Client: The target is adenylate kinase from Alphaproteobacteria: MTRRVALLGLSGVGKSTLIGQVAVHTPLLHLQASSLIKAEQQHRTQAPDSSEALRTGPVLDNQALMIASFERLTRTTILPVVFDGHSLIDSCDGVLEIPSTVFAALSLDAIAFLAADPANIFERRRLDAGRERPARDLVTLAQHQSLAETAARRIANDIGRPFHLLDCDPTERLAELLAG

The starting minibinder is: MAEYKKKLLEILNTLHYAFKNKDIDAVYKAKEMLSDYENKYPEEIKNSKEVYFIYKLIQKIIKEGFEKDHEIDLVLLFVMVFNLIDEDDDDDYF

Predicted structure:
């Protein structure tokens, strides 16, 4: 009955803006992966690590923290859930694809992928200068977005769920997925 | 980080302290902080769902005490405030 949709896409693509637009008319639980990790760290009596520390820390520990808080928060909700995350991590050590088993643990109904013009991603990332992340030119951003979409399609296939590219009317289309 | 967002996190940290210590005076402190926040940031709190849910949680704790369901609500509030602080998702967390 309650739908769970993963909304994937590169950092800076506009996922939070889209989810906020949908939330105006569709009550939903917005569970951002980084926020889930930080909230679980806080719940376990530790101050959340900075985003920079998360980039340099063990990825598997972060995945387990994320899954724990996701389960904690979705067990009793009656709201549709948007998992706001990534299929690909772009770190100083290179690009890492996120295993499908992480997404299988979330009991998702669908995978949606949001793409944007790499120039818009570049500009949004530039304006968010307080974060430490690898600088990327427009060609590299376009390549990473293509890889991220491919990884998201693979994740959907591996977990046996539909994949949706949000290329037009993304607000209406995401709202329809959540209403299902 | 915008100053009003930092104040929301300070209120949640006070509520976290209250839960860890079962300290009802810290809940009333958080209530006072929320009132001061509303007075100081009137344009920022206009239609703020975070402020509304913090208020509702404080009232639940005052009425019902430190219940497990209220602790889960606090975890959710931390997620909501962290979403607000990091409006652009950070792809390094996986």

Every effect on binding discussed here, like every structure, comes from computation rather than experiment.

Does aspartate in place of the binder's Ile72 leave the target more firmly bound in the predictions?

Consultant: Yes, more firmly, as modelled. Ile72, in the binder's fourth helix, only grazes the target's Arg72 and Leu73, whereas aspartate rests against that arginine. An acid plausibly suits this positive neighbour better, although no salt bridge appears here. This candidate becomes the incumbent, the design to beat.

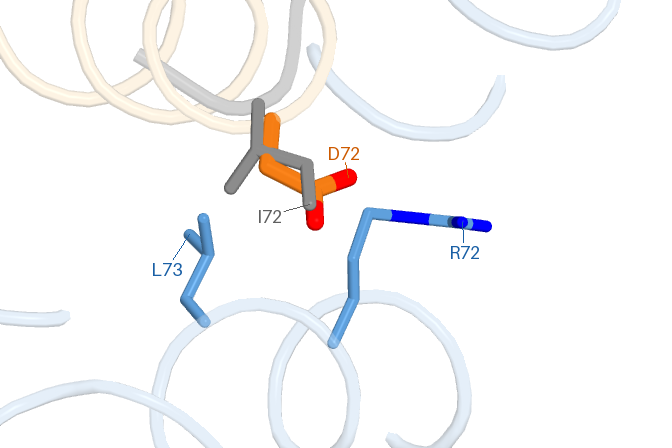
Aspartate in place of Ile72 near the target's Arg72 and Leu73, with the old side chain gray, the new one orange and target residues blue. Throughout, dashed lines are the polar contacts of just the one model drawn; the text goes by what most predictions agree on, which may be fewer bonds.

Client: Is alanine in place of Phe82 predicted to damage the interface?

Consultant: Yes, binding likely suffers badly. The ring, also on the fourth helix, lies across the target's Ser35, Lys38, Ala39 and Pro48. Alanine reaches only Ser35, presumably leaving much of that surface uncovered. The incumbent stays.

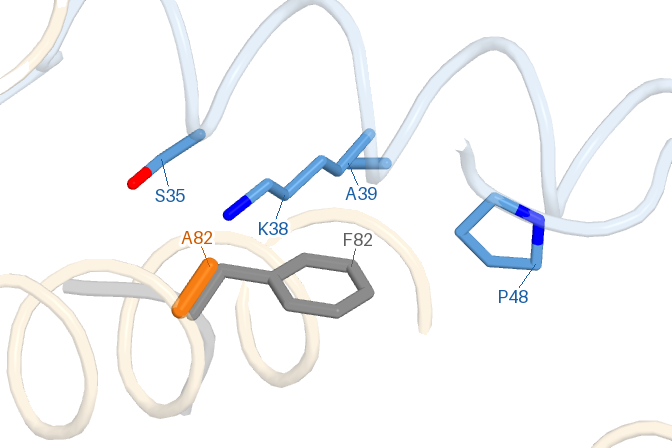
Alanine in place of Phe82, with the target's Ser35, Lys38, Ala39 and Pro48.

Client: Evaluate threonine in place of Glu71: better, worse or equivalent?

Consultant: Equivalent, by prediction. Glu71 leans on the target's His43, while threonine merely brushes it. The binder's Asp72 gains a salt bridge to the target's Arg72, but other contacts lapse, and the mutation is not kept.

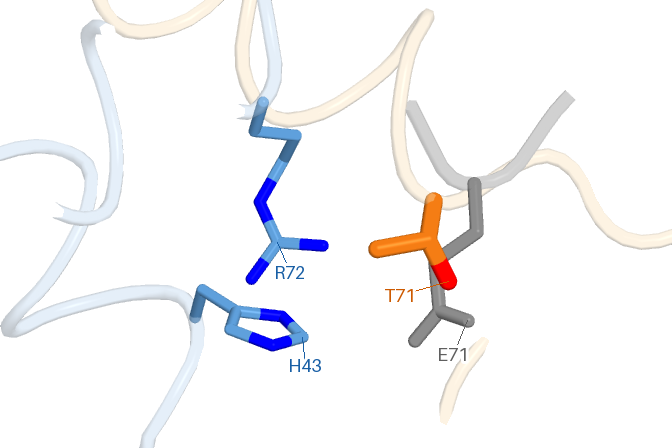
Threonine in place of Glu71, beside the target's His43 and Arg72.

Client: With glutamine in place of Glu71, is there less predicted affinity than the incumbent has?

Consultant: No, it is expected to retain about the same. Glutamine meets the target's His43 much as glutamate does, suggesting that the charge is dispensable. Glu71 stays.

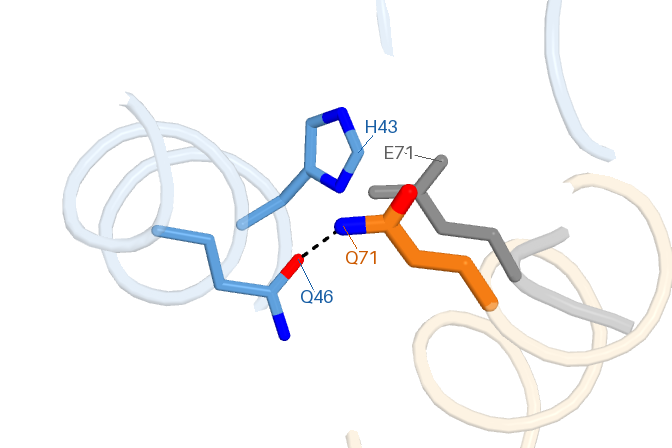
Glutamine in place of Glu71, with the target's His43 and Gln46.

Client: Does lysine in place of Asp88 weaken modelled binding?

Consultant: No, it looks unaffected. In the binder's acidic tail, Asp88 has a backbone hydrogen bond to the target's Arg131. Lysine loses it and only skims the target's Ser11, Ser16 and Gln32. A flexible tail may explain why reversing the charge is tolerated. The incumbent stands.

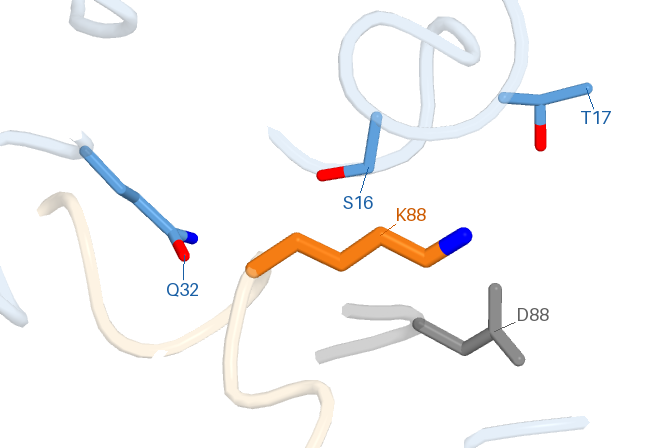
Lysine in place of Asp88 near the target's Ser16, Thr17 and Gln32, with the old binder overlaid on the new pose.

Client: How is predicted binding affected by threonine in place of Leu76?

Consultant: Negatively, and the computed loss is large. Leu76, on the fourth helix, nestles against the target's Leu29 and Leu73. Shorter, more polar threonine hardly reaches them, and the binder's Glu71, Val75 and Phe78 lose contacts too. I infer that this hydrophobic patch helps seat the whole helix. Leucine stays.

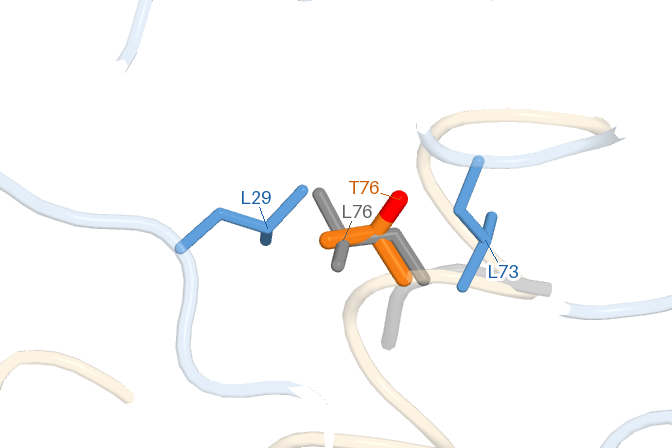
Threonine in place of Leu76, facing the target's Leu29 and Leu73.

Client: I'm curious whether asparagine in place of His16, with glycine in place of Asp89, gives a firmer predicted hold.

Consultant: Yes, the modelled hold is firmer. In the first helix, Asn16 keeps histidine's hydrogen bond to the backbone of the target's Gln42 but sheds its packing against Gln42 and His43. Gly89 gives up a salt bridge to the target's Arg131, while the binder's Asp86 gains one and bonds through its backbone to the target's Gln32. That rearrangement may help, but neither mutation can take the credit alone. Both enter the new incumbent.

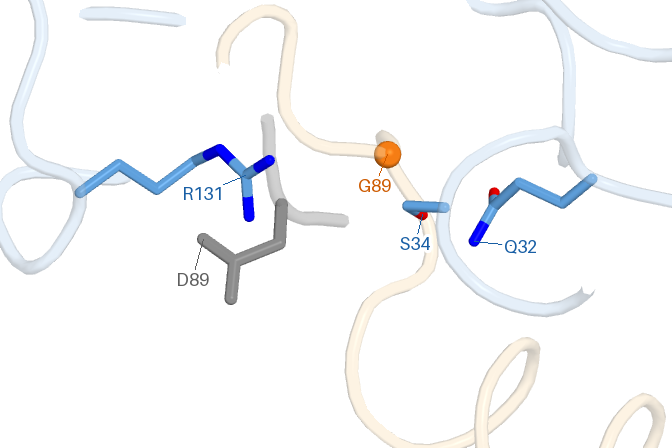
Glycine in place of Asp89 near the target's Gln32, Ser34 and Arg131, with the old binder overlaid on the new pose.

Client: Would lysine in place of Asn13, with aspartate in place of Glu71, be expected to harm the interface?

Consultant: No, binding likely holds. Position 13, in the first helix, remains on the fringe near the target's Gln42. Asp71 adds a hydrogen bond to the target's His43, with no evident benefit. Neither is kept.

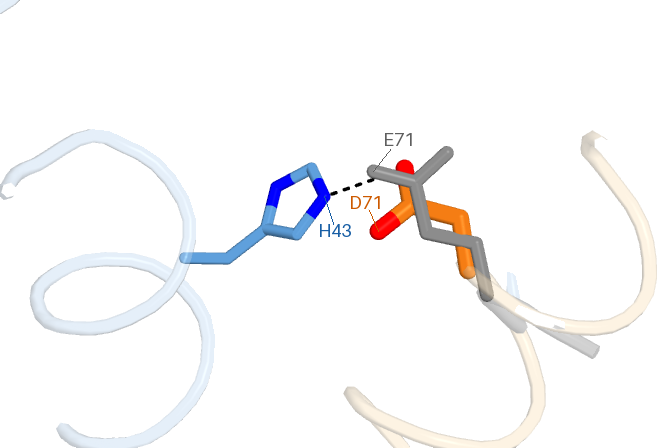
Aspartate in place of Glu71, beside the target's His43.

Client: How does alanine in place of Glu87 compare with the incumbent?

Consultant: It is predicted to be equivalent. This tail position trades a backbone hydrogen bond to the target's Ser16 for one to Arg131, and the binder's Asp88 takes up bonds to the target's Lys15 and Ser16. The glutamate side chain seems unnecessary, but the incumbent is unchanged.

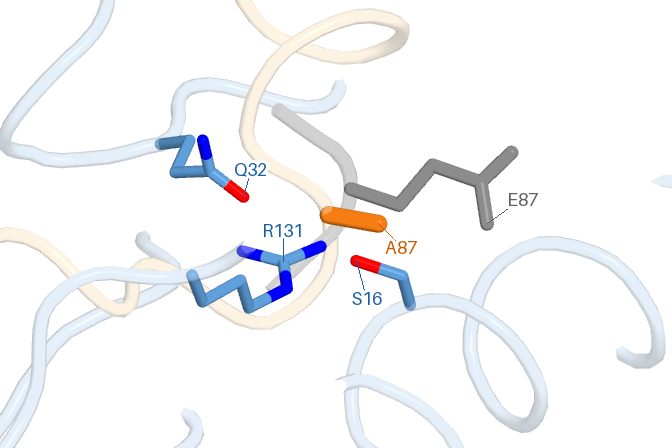
Alanine in place of Glu87, with the target's Ser16, Gln32 and Arg131.

Client: Do glutamate in place of Asp86 and glutamate in place of Tyr93 together lower the computed affinity?

Consultant: Yes, the pair is predicted to retain less. The longer Glu86 forms a salt bridge with the target's Lys38, abandoning Arg131 and Gln32. Position 93 goes from a glancing contact with the target's Asn62 to nothing lasting. The pose shifts, and the binder's Val79 leaves the target's Leu31. Either mutation could be responsible, and both are dropped.

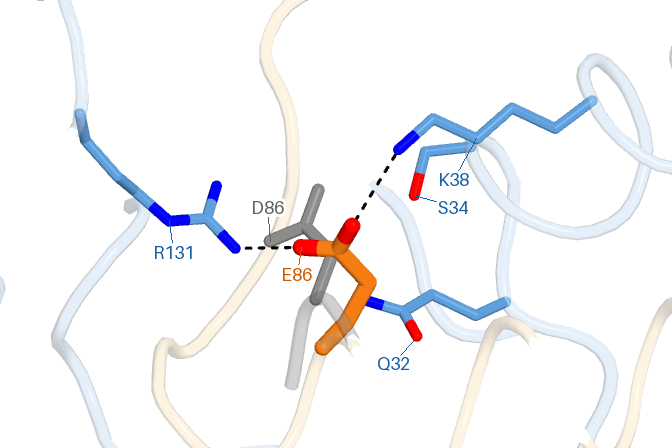
Glutamate in place of Asp86, with the target's Gln32, Ser34, Lys38 and Arg131.

Client: Does leucine in place of Val79 weaken predicted binding?

Consultant: Yes, severely, as modelled. Val79, on the fourth helix, fits against the target's Leu31, Ser35 and Leu36. Leucine keeps these and reaches Leu73, but the binder's Leu76 loses the target's Leu29, and its Phe94 loses Ala33 and Met66. The extra bulk probably props the helix out of position. Valine stays.

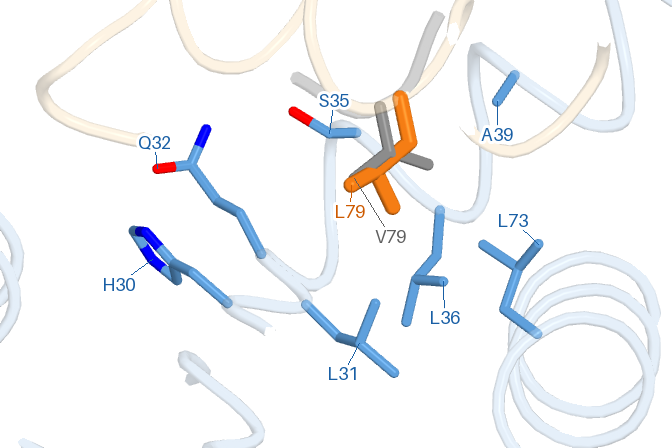
Leucine in place of Val79, among target residues including Leu31, Ser35, Leu36 and Leu73.

Client: What does threonine in place of Asn83 do to expected binding?

Consultant: Little, by prediction. Near the end of the fourth helix, threonine preserves asparagine's hydrogen bonds to the target's Ser35, exchanging a bond to the backbone of His30 for contact with Gln32. Either small polar residue seems to serve, and Asn83 remains.

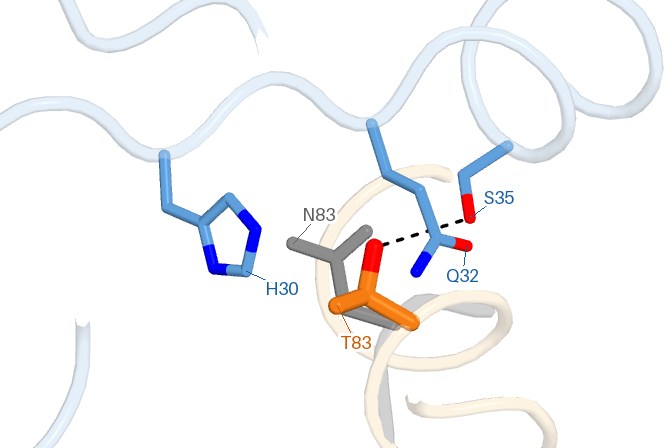
Threonine in place of Asn83, with the target's His30, Gln32 and Ser35.

Client: Is the target modelled as more firmly held with tyrosine in place of Asp91?

Consultant: No, just as firmly, in the prediction. Asp91, in the tail, touches the target's His86. The larger ring finds only a faint contact with the target's Ile89 and is not adopted.

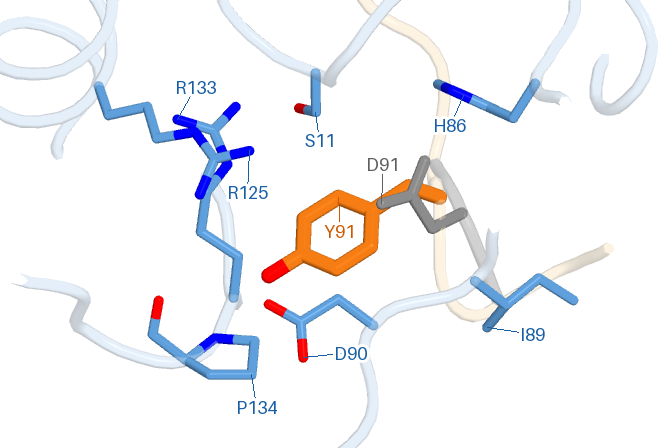
Tyrosine in place of Asp91, near target residues including His86 and Ile89.

Client: Could you tell me whether glutamine in place of Glu50, with aspartate in place of Gly89, hurts the predicted interface?

Consultant: No, binding likely holds. Position 50, in the third helix, has no lasting target contact either way, and the restored Asp89 loses even glycine's fleeting ones. This hints that the earlier gain owes more to Asn16 than to Gly89, though the second mutation clouds the comparison. The incumbent stays.

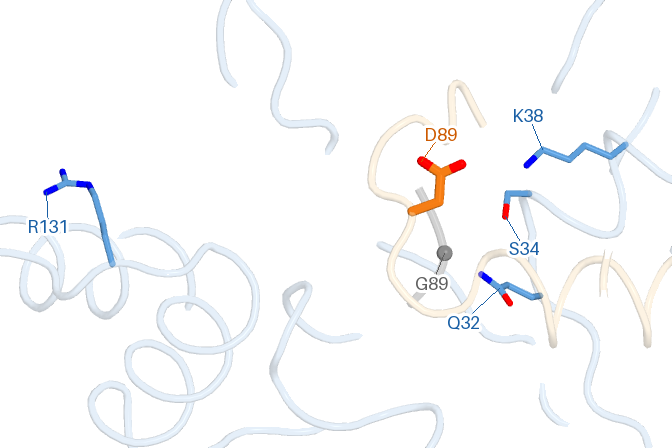
Aspartate in place of Gly89, with the target's Gln32, Ser34, Lys38 and Arg131.

Client: Evaluate proline in place of Asp92 together with valine in place of Phe94.

Consultant: Equivalent, as computed. Neither residue at 92 engages the target. The terminal Phe94 lies against the target's Ala33, Met66 and Ile98, whereas valine just skirts Ile37 and Ile89. The contacts don't explain why losing that packing costs so little. Neither mutation is kept.

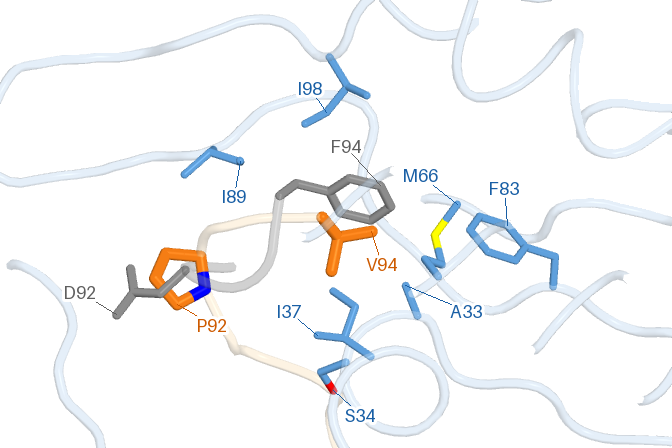
Valine in place of Phe94 and proline in place of Asp92, with target residues including Ala33, Ile37, Met66, Ile89 and Ile98.

Client: Does the candidate with glutamate in place of Asp92 retain less predicted affinity?

Consultant: No, about the same is expected. The longer side chain reaches the target's Lys38, where aspartate has no stable partner, but it forms no salt bridge. Asp92 stays.

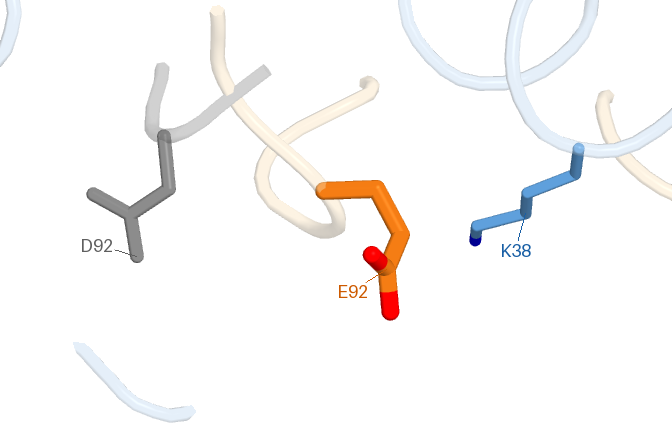
Glutamate in place of Asp92 near the target's Lys38, with the old binder overlaid on the new pose.

Client: Does glutamate in place of Asp88 weaken computed binding?

Consultant: No, it looks unaffected. In this incumbent, Asp88 touches the target's Ser11, bonds to the backbone of Gly12 and sits near the like-charged Asp128. Glutamate keeps the bond, avoids Asp128 and rests on Arg131 instead. As with lysine, the position seems forgiving, and the mutation is not retained.

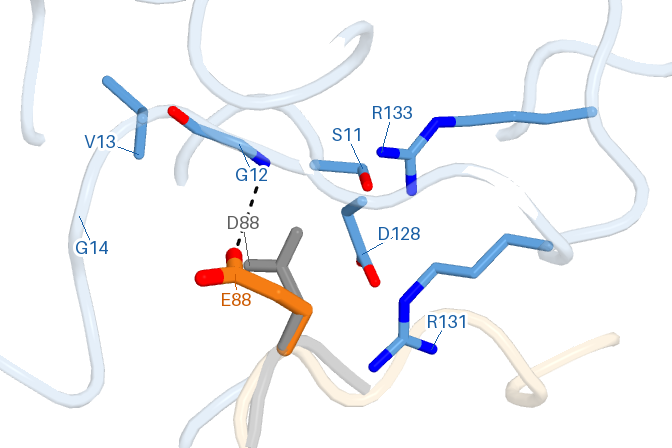
Glutamate in place of Asp88, among target residues including Ser11, Gly12, Asp128 and Arg131.

Client: How is predicted binding affected by arginine in place of Lys20 plus leucine in place of Phe82?

Consultant: Negatively, with a large modelled loss. Lys20, in the first helix, bonds to the backbones of the target's Gln42 and Thr45; arginine keeps only the Thr45 bond. Leu82 still meets the target's Ser35, Lys38 and Ala39 but misses Gln42, and the binder's Leu76 slips off the target's Leu29. Given the alanine result, I suspect the lost ring, though arginine may contribute. Both are dropped.

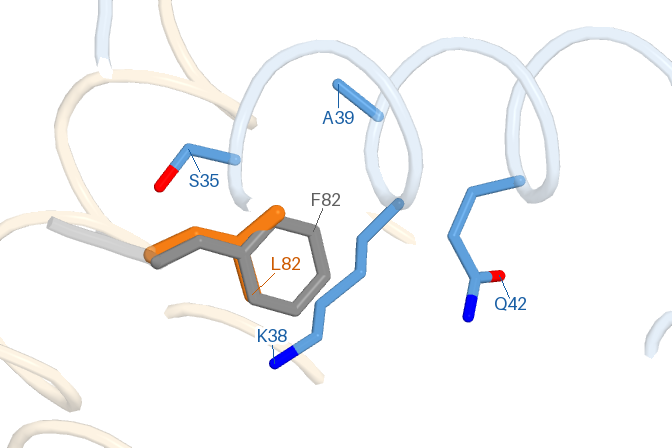
Leucine in place of Phe82, with the target's Ser35, Lys38, Ala39 and Gln42.

Client: Which design comes out on top, and what does this target want?

Consultant: The incumbent carrying Asn16, Asp72 and Gly89 is predicted to bind better than the start, with a confidently modelled interface: MAEYKKKLLEILNTLNYAFKNKDIDAVYKAKEMLSDYENKYPEEIKNSKEVYFIYKLIQKIIKEGFEKDHEDDLVLLFVMVFNLIDEDGDDDYF

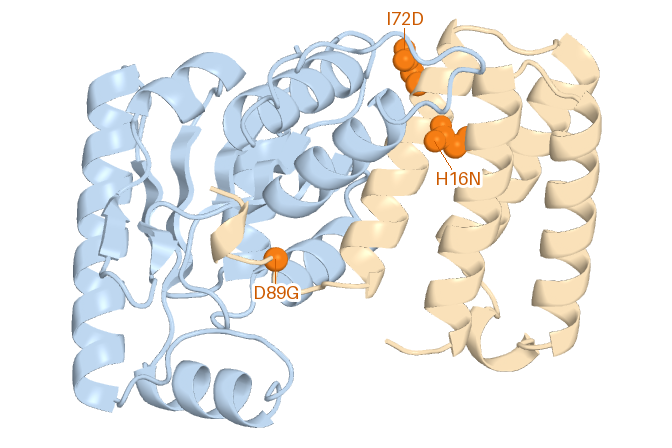
The final complex, with the target pale blue, the binder pale orange and side chains that differ from the start as orange spheres.

Consultant: The predictions favor a closely fitted fourth helix. They want leucine at binder position 76 against the target's Leu29 and Leu73, compact valine at 79 against Leu31, Ser35 and Leu36, and an aromatic ring at 82 across Ser35, Lys38, Ala39 and Gln42. The binder's Val75 and Phe78 extend that face, though neither is tested.

Around this core, they favor aspartate at 72 beside the target's Arg72 and a small polar residue at 83 bonding to Ser35. Asn16 and Lys20, which bond to the target's backbone around Gln42, and Asp86, paired with its Arg131, look worth keeping, although the evidence comes from double mutations. Position 71 and much of the tail tolerate change without predicted gain. The things to avoid are a smaller side chain at 82, a short polar one at 76 and extra bulk at 79.